Designing a minibinder against an SRPBCC domain-containing protein

The surface covered by this binder was largely hydrophobic, formed by strands, loops and a stretch of helix, with a few charged and polar side chains alongside. It belonged to an SRPBCC domain-containing protein from Archangium sp., and the sequence used may represent only one domain of that protein. All structures and changes in binding described here were computed from modelled interfaces, and none was measured.

Target sequence: MSARLLETSWILIDAPADVVWSTLTDFASHRTWDSYVVTWEGEAKVGSRMKLVAMADRRREFKPVVTEVVPARLLRYEHRVLGGVVLRAEHEMIIEPDDGAARCRFIQRERFSGLAVPFAWKAITSSAGPGFERMNRELKTEAEKRFRKP

Starting binder, 94 residues: GRGRLYRVTPKPLDDLKYTLRRARKRLREFRRQGQSPRVIRVLRDLIRRLKEIIERIEELFRRKRDDDDDDYVEIDEDLQDEIKNIKEAIDLML

Modelled complex:
Amino acid sequence: MSARLLETSWILIDAPADVVWSTLTDFASHRTWDSYVVTWEGEAKVGSRMKLVAMADRRREFKPVVTEVVPARLLRYEHRVLGGVVLRAEHEMIIEPDDGAARCRFIQRERFSGLAVPFAWKAITSSAGPGFERMNRELKTEAEKRFRKP
Amino acid sequence: GRGRLYRVTPKPLDDLKYTLRRARKRLREFRRQGQSPRVIRVLRDLIRRLKEIIERIEELFRRKRDDDDDDYVEIDEDLQDEIKNIKEAIDLML
């Protein structure tokens, strides 16, 4: 069964990649500026288990494991339901810096596989897609604010 | 963390029973539709385990001491985690 991909549009952020990264990975601060992931606990460290509370169609909590960290470039984590048999969801937060500029692009991607995907796809995409886009805009606002007022 | 106890009041138990009812309905739909044997087997196994969990929680309520006026029972972290995992799996298949 093929994986399905949900991704946002790229968003331009007028702040350097390291500022966007520090804003994104300041997990405790998300409760103050992120209306989608309203609680984020954990470390950006491969193998660590995080806790995320997302305000999708309703309040949803999951505890994904960090699978890759490339500072100022990539945070990847995954959530598994029944070891991935029912669902495996791999999420990526990707920062692409402009060459030498105090600006970068940001996108979120998530890949879904497992037996539930055909049944759950519409519900997943209808709530998570708009939520990820909203979070991108809020990350832009917060990172640009921090960059202007260090 | 480990060793933490979690309270179950009557409403969360009723929510589990509702989940069980929906899962049984979905299993009947999958069978009528000729859904793959693996999908049917996975949902059936989830239903069986959820039923066992509900029966266990009901037994905990029946065994409460007469002088205990709290309206809850306690379960360990392993069972709490299993409940969350089963509910999530079933919800994704509904």
């Amino acid at each position: 069964m093929s994986a399905r991909l949900l991704e946002t549009s790229w968003i331009l952020i007028d702040a350097p990649a390291d500022v966007v990264w520090s804003t994104l990975t300041d997990f405790a601060s998300h409760r103050t500026w992120d209306s989608y992931v309203v609680t984020w606990e954990g470390e950006a460290k491969v193998g660590s288990r995080m806790k995320l509370v997302a305000m999708a169609d309703r309040r949803r909590e999951f505890k994904p494991v960090v699978t890759e960290v490339v500072p100022a470039r990539l945070l990847r984590y995954e959530h598994r339901v029944l070891g991935g048999v029912v669902l495996r969801a791999e999420h990526e937060m990707i920062i692409e810096p402009d060459d030498g500029a105090a600006r970068c692009r940001f996108i979120q991607r998530e890949r879904f596989s497992g037996l539930a995907v055909p049944f759950a796809w519409k519900a997943i995409t209808s709530s998570a897609g708009p939520g990820f886009e909203r979070m991108n805009r809020e990350l832009k606002t917060e990172a640009e604010k921090r960059f202007r007022k260090p | 963390g480990r060793g933490r106890l979690y309270r179950v009041t009557p409403k969360p138990l009723d929510d589990l029973k509702y989940t069980l009812r929906r899962a049984r309905k979905r299993l009947r739909e999958f069978r009528r539709q000729g859904q793959s044997p693996r999908v049917i087997r996975v949902l059936r196994d989830l239903i069986r385990r959820l039923k066992e969990i509900i029966e266990r929680i009901e037994e905990l309520f029946r065994r409460k001491r007469d002088d205990d006026d709290d309206d809850y029972v306690e379960i360990d972290e392993d069972l709490q985690d299993e409940i969350k995992n089963i509910k999530e799996a079933i919800d994704l298949m509904l």

The hydrophobic surface included the target's Val81, Leu82, Val86 and Leu87, together with Leu115, Ala116, Phe119 and Ala120. The binder's first two helices and the loop between them lay against Leu115 and Phe119, with the second helix also reaching Leu82. Its third helix covered the target's Val81, Leu82, Val86 and Leu87 and made polar contacts with Arg58, Glu61 and His79. Each round altered the baseline, meaning the best design so far, and was compared with it.

Round 1. Changing the binder's Val39 to Pro, Val42 to Gln and Leu92 to Ala was predicted to weaken binding greatly. In the starting design both valines had rested on the target's Leu115, Val39 had also touched Phe119, and Leu92 had lain against Val81, Val86 and Leu87. The variant could not be placed reliably on the target. Proline disrupts helices, glutamine is polar and alanine is short, so any of the changes could have contributed.

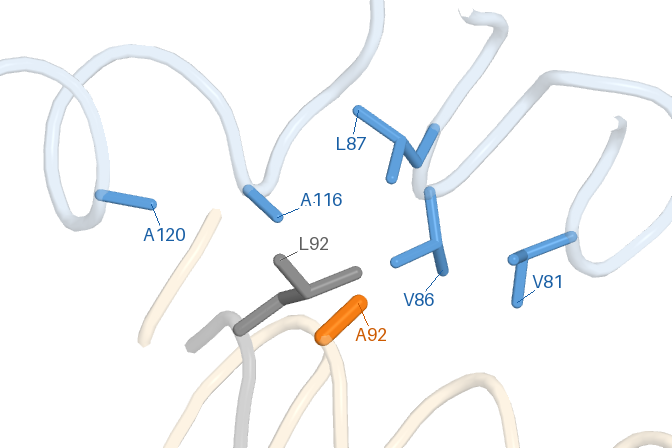
Leu92 to Ala near the target's Val81, Val86 and Leu87, with the old side chain in gray, the new one in orange and target residues in blue. Throughout, dashed lines are the polar contacts of just the one model drawn; the discussion ignores those that don't recur across predictions.

Round 2. The binder's Leu92 to Arg, made alone, was strongly disfavored by the calculation. Again no dependable arrangement of the complex emerged. The leucine had been surrounded by the target's Val81, Val86 and Leu87, which offer no compensation for burying a charge. A long, positively charged side chain was probably a poor match for them.

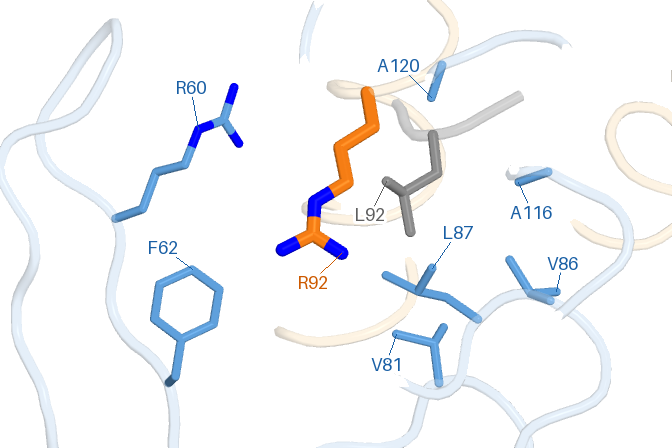
Leu92 to Arg, shown with target residues including Arg60, Phe62, Val81, Val86 and Leu87.

Round 3. With the binder's Leu92 changed to Val, the design came out far behind in the prediction. Valine only grazed the target's Val81, Val86, Leu87, Ala116 and Ala120. Elsewhere, the binder's Lys84 lost its salt bridge to the target's Glu61, and its Ala89 no longer rested on Val86. Being hydrophobic was evidently not enough: the shorter side chain seemed unable to fill the space, which may have unsettled the rest of the third helix.

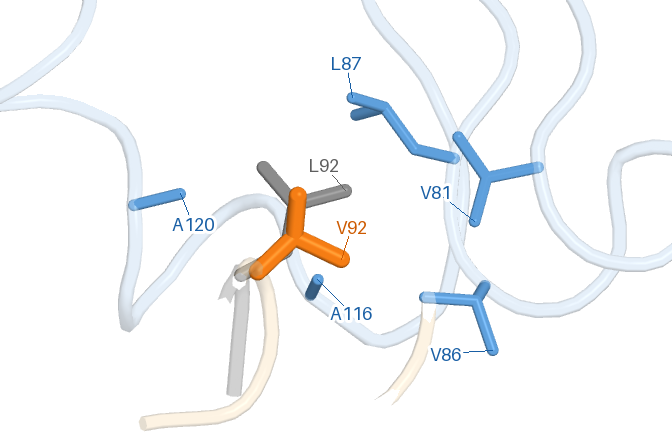
Leu92 to Val among the target's Val81, Val86, Leu87, Ala116 and Ala120.

Round 4. Changing Leu46 to Trp in the binder's second helix had a large negative predicted effect. Leucine had been in contact with the target's Leu82, whereas the tryptophan variant had no trustworthy bound position. One plausible reading was that the bulky ring system did not fit between this helix and the target.

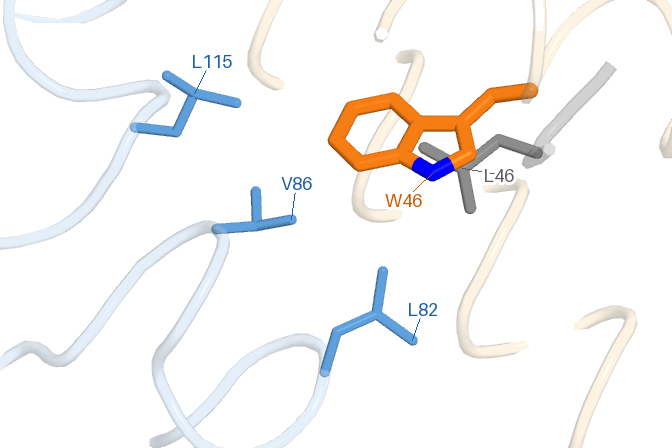
Leu46 to Trp beside the target's Leu82, Val86 and Leu115.

Round 5. The binder's Arg26 to Met, Ala89 to Leu and Leu92 to Lys were together predicted to diminish binding sharply. Arg26 had only brushed the target's Phe119, while Ala89 had sat against Leu82 and Val86. The new complex was too uncertain for its contacts to be read. Lysine at 92 repeated the positive charge tried in round 2, and leucine at 89 may have crowded its neighbors, but their effects could not be separated.

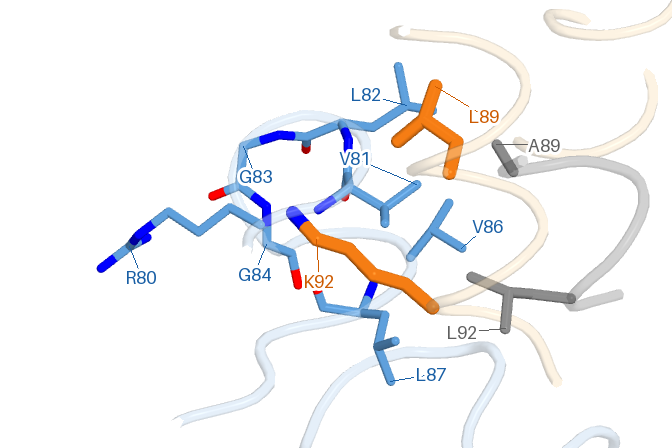
Leu92 to Lys and Ala89 to Leu, laid onto the earlier design's pose, near the target's Val81, Leu82, Val86 and Leu87.

Round 6. A variant carrying Phe30 to Trp, Arg38 to Glu and Leu92 to Lys fell far behind the baseline in the prediction. The binder's Phe30 had leaned on the target's Phe119, and its Arg38 on Leu115. No credible docking was found after the changes. Since a charge at 92 could have been sufficient to explain this, the round said little about the larger ring at 30 or the reversed charge at 38.

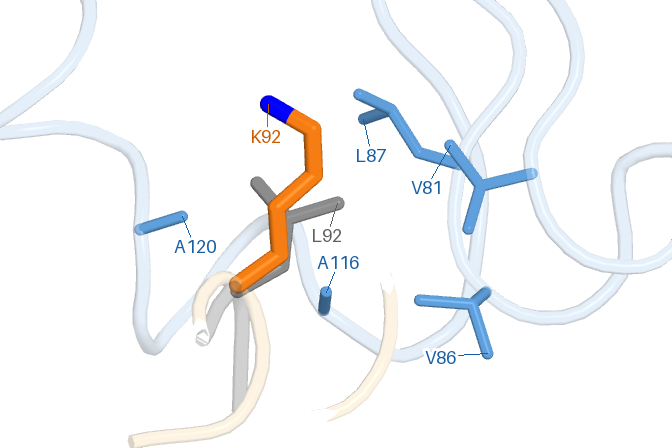
Leu92 to Lys, superimposed on the earlier design's pose, with the target's Val81, Val86, Leu87, Ala116 and Ala120.

Round 7. The calculation heavily disfavored the combination of Gln35 to Ala, Ala89 to Asp and Met93 to Tyr in the binder. Gln35, in a loop, had touched the target's Phe119, and Met93 had touched Val86. The variant's position on the target remained unresolved. Aspartate at 89 was a reasonable suspect, because it put a charge where alanine had faced the target's Leu82 and Val86, although no change was tested separately.

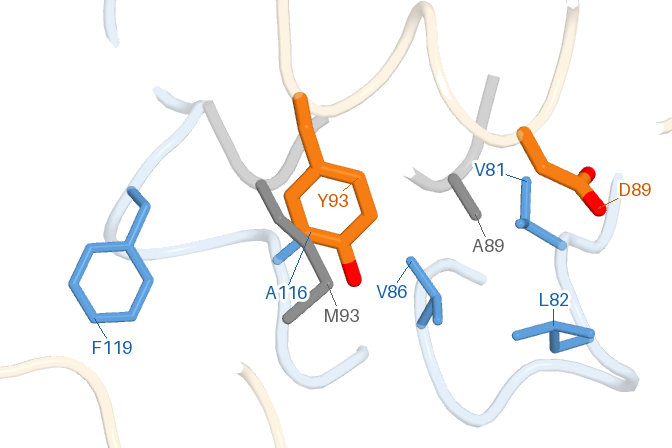
Met93 to Tyr and Ala89 to Asp near the target's Val81, Leu82, Val86, Ala116 and Phe119.

Round 8. Changing the binder's Gln35 to Arg, Asp45 to Asn and Leu92 to Ala was predicted to weaken binding by a wide margin. Arg35 kept the contact with the target's Phe119, and residue 45 had no stable contact in either form. Ala92 made only glancing contact with the hydrophobic surface. The binder's Met93 reached Phe119, but its Ala89 came off Val86, and the salt bridges from its Lys84 and Asp91 to the target's Glu61 and Arg58 disappeared. The resemblance to round 3 suggested that the short side chain at 92 was a major cause.

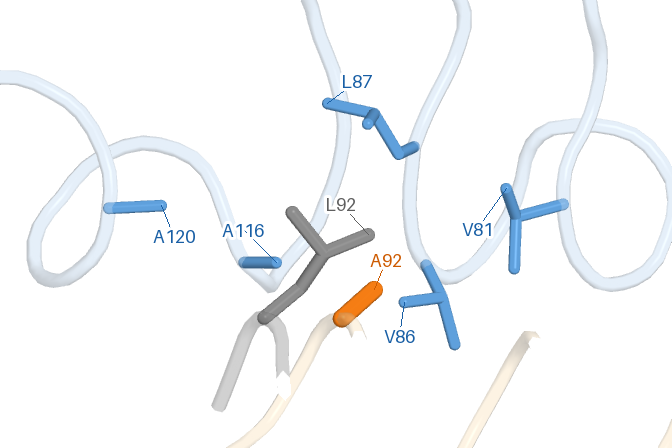
Leu92 to Ala with the target's Val81, Val86, Leu87, Ala116 and Ala120.

Round 9. The binder's Met93 to Phe was predicted to strengthen binding. Methionine had rested only on the target's Val86; phenylalanine kept that contact and extended to Leu115, Ala116 and Phe119. Its broad, nonpolar ring appeared to bridge neighboring parts of the hydrophobic surface. Because the change was made alone, the gain could be assigned to it, and this design became the baseline.

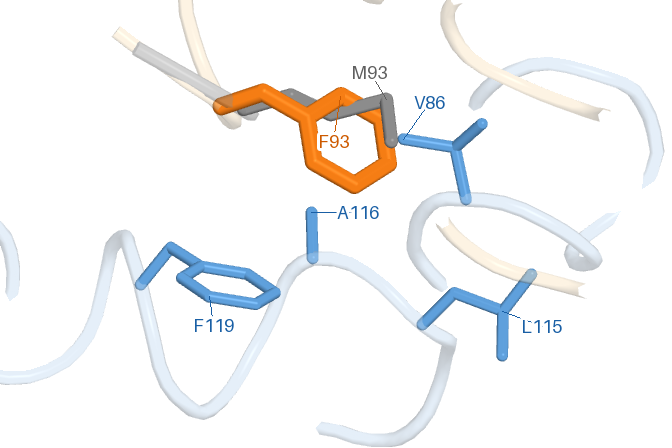
Met93 to Phe among the target's Val86, Leu115, Ala116 and Phe119.

Round 10. Changing the binder's Asp91 to Glu left predicted binding about the same. Both acids formed a salt bridge with the target's Arg58, so the extra length seemed to matter little. The binder's Lys87 was no longer close to that arginine, but separating these like charges brought no clear benefit. The baseline kept Asp91.

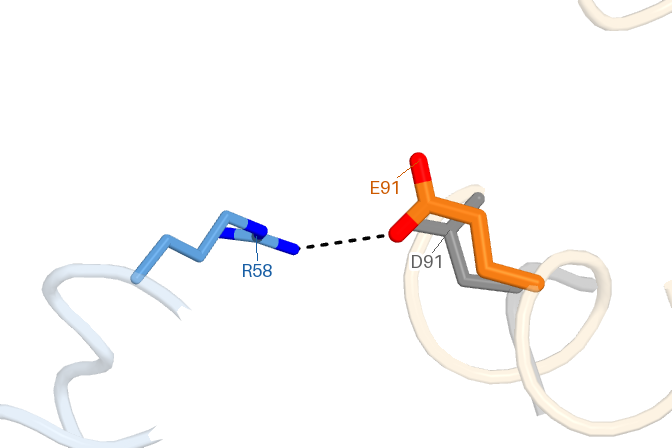
Asp91 to Glu next to the target's Arg58.

Round 11. For the binder's Leu92 to Ile, the predicted effect was strongly negative. Isoleucine still lay against the target's Val81, Val86 and Leu87, but met Ala116 where leucine had met Ala120, and the salt bridge between the binder's Lys84 and the target's Glu61 was lost. The contacts alone hardly explained so large a drop. Isoleucine has the same size as leucine but, like valine, branches next to the backbone, suggesting that this site was sensitive to shape as well. Leu92 stayed.

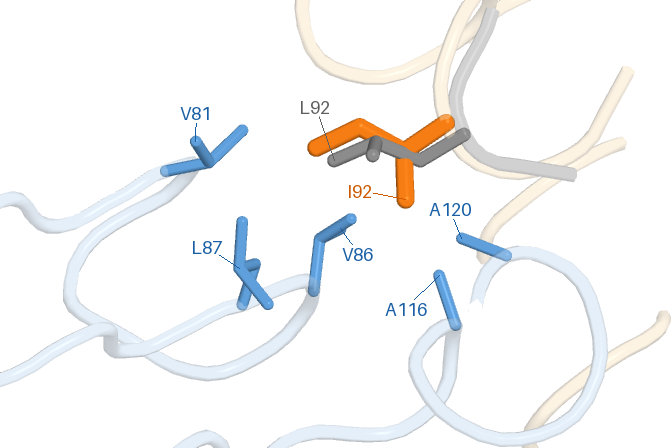
Leu92 to Ile among the target's Val81, Val86, Leu87, Ala116 and Ala120.

Round 12. Val42 to Phe, in the binder's second helix, was disfavored by the calculation. The ring retained valine's contact with the target's Leu115 and added Leu82, Val85 and Val86, while the binder's Val39 lost touch with Leu115. The added bulk may have displaced packing that already fitted well. Touching more of the target did not guarantee a better prediction, and the change was dropped.

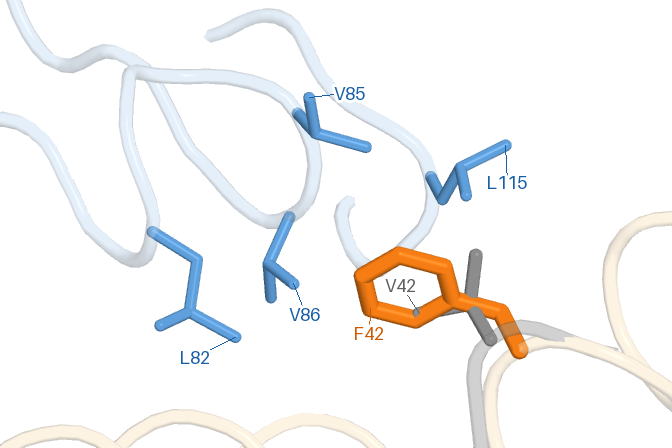
Val42 to Phe near the target's Leu82, Val85, Val86 and Leu115.

Round 13. The binder's Gln80 to Tyr made no appreciable difference to predicted binding. Although the position lay in the third helix, neither side chain made lasting contact with the target, which was consistent with the result. The baseline was unchanged.

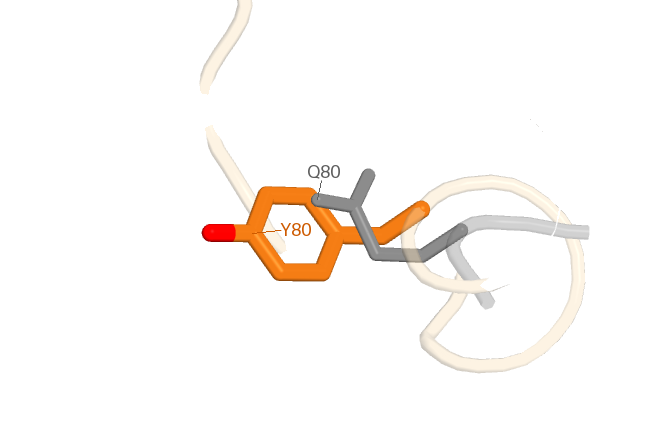
Gln80 to Tyr, with no target residue close enough to be drawn.

Round 14. Together, the binder's Leu46 to Ala, Gln80 to Tyr and Asn85 to Glu were predicted to boost binding. Asn85 had only skimmed the target's Val81, but the longer Glu85 lay against Leu82 and formed a hydrogen bond to its backbone. Ala46 gave up leucine's contact with that same residue, and Tyr80 still made no steady contact. The binder's Glu88 also settled against the target's His79, while its Leu92 lost contact with Val86. The new hydrogen bond was an attractive explanation, since tyrosine alone had been neutral, but reduced bulk at 46 might also have helped. All three changes entered the baseline, with no individual credit established.

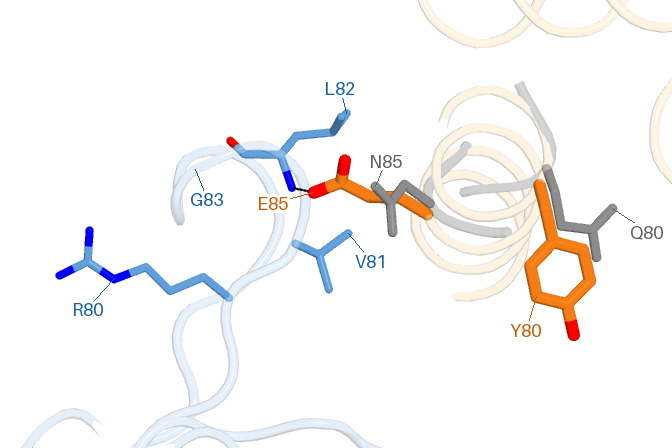
Asn85 to Glu and Gln80 to Tyr, with the target's Arg80, Val81, Leu82 and Gly83.

Round 15. With Glu74 changed to Ile in the binder's second strand, the design came out level in the prediction. Neither residue engaged the target consistently, so exchanging a charge for a hydrophobic group apparently offered the interface nothing. It was not carried forward.

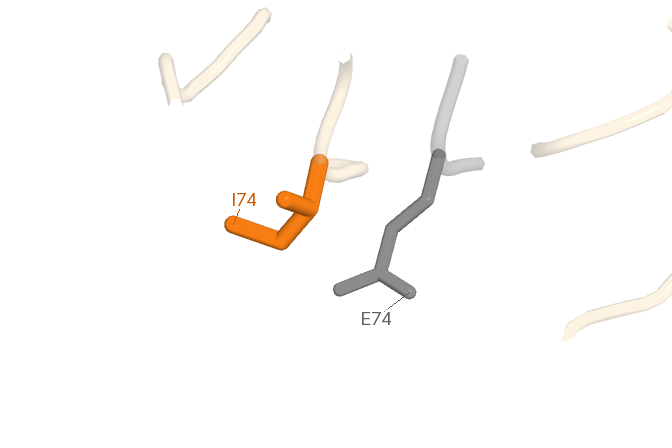
Glu74 to Ile, with no target residue near enough to appear.

Round 16. Changing the binder's Gln35 to Pro, Glu85 to Met and Glu88 to Ala was predicted to diminish binding severely. Pro35 still touched the target's Phe119. Met85 lay against Val81 and Leu82 but lacked the hydrogen bond to the Leu82 backbone, and Ala88 lost both the hydrogen bond and the packing with His79, keeping just a trace of contact with Val81. The binder's Leu92 regained its contact with Val86. The result suggested that nonpolar contact could not replace the glutamates' hydrogen bonds, though proline's effect on the loop could not be excluded. None of the changes was kept.

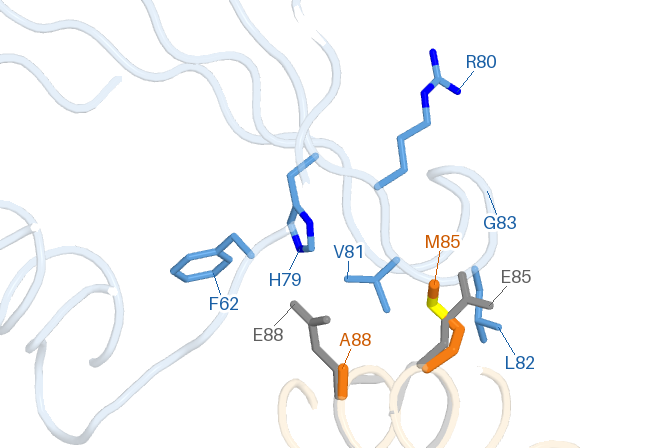
Glu85 to Met and Glu88 to Ala near the target's Phe62, His79, Val81 and Leu82.

Round 17. Asp15 to Glu, in the binder's first helix, was neither favored nor disfavored by the calculation. The charge was preserved, and neither side chain had a persistent partner on the target. Asp15 remained in the baseline.

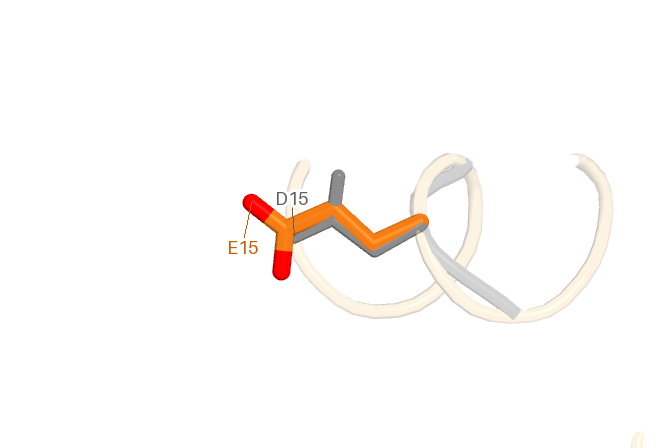
Asp15 to Glu, with no target residue within drawing range.

Round 18. The binder's Asp15 to Glu, Val39 to Ile and Asp91 to Glu had a roughly neutral predicted effect. Residue 15 again had no steady contact, and Ile39 touched the target's Leu115 and Phe119 just as valine had. Glu91 formed a salt bridge with the target's Arg58, which Asp91 only just reached in this baseline, while the binder's Gln35 slipped off Phe119. These differences may have been small or may have cancelled, and the baseline stood.

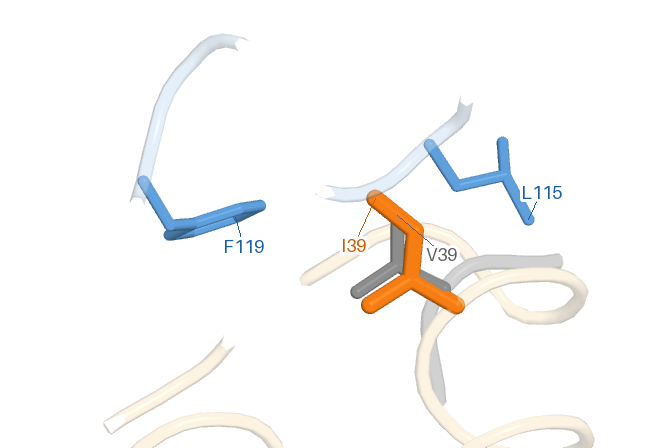
Val39 to Ile beside the target's Leu115 and Phe119.

The best design overall was the one from round 14, carrying Leu46 to Ala, Gln80 to Tyr, Asn85 to Glu and Met93 to Phe. It came out ahead of the starting design in the prediction, and its interface was modelled with confidence.

Final binder: GRGRLYRVTPKPLDDLKYTLRRARKRLREFRRQGQSPRVIRVLRDAIRRLKEIIERIEELFRRKRDDDDDDYVEIDEDLYDEIKEIKEAIDLFL

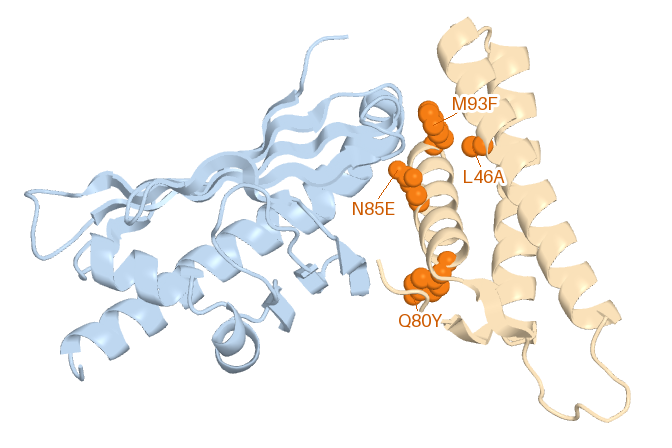
The whole final complex, with the target in pale blue, the binder in pale orange and the side chains that differ from the start as orange spheres.

The predictions favored a binder whose third helix fitted the target's hydrophobic surface closely. Binder position 92 called for leucine, set against the target's Val81, Leu87, Ala116 and Ala120; shorter, charged and differently branched replacements all fared much worse. At 93, phenylalanine was preferred to methionine, spanning the target's Val86, Leu115, Ala116 and Phe119. Alanine at 89 appeared to suit the space by the target's Leu82 and Val86, though its alternatives were tried only in combinations. The binder's Phe30, Gln35, Arg38, Val39 and Val42 completed the cover over the target's Leu115 and Phe119.

Among the polar contacts, the favored design had glutamates at 85 and 88, hydrogen-bonded to the target's Leu82 backbone and His79, and Lys84 paired with the target's Glu61. Either acid served at 91, near the target's Arg58, and the changes tried away from the interface at 15, 74 and 80 did little on their own. The predictions argued against large aromatic rings at 42 or 46, against any of the tested departures from Leu92 and, less certainly, against giving up the hydrogen bonds at 85 and 88.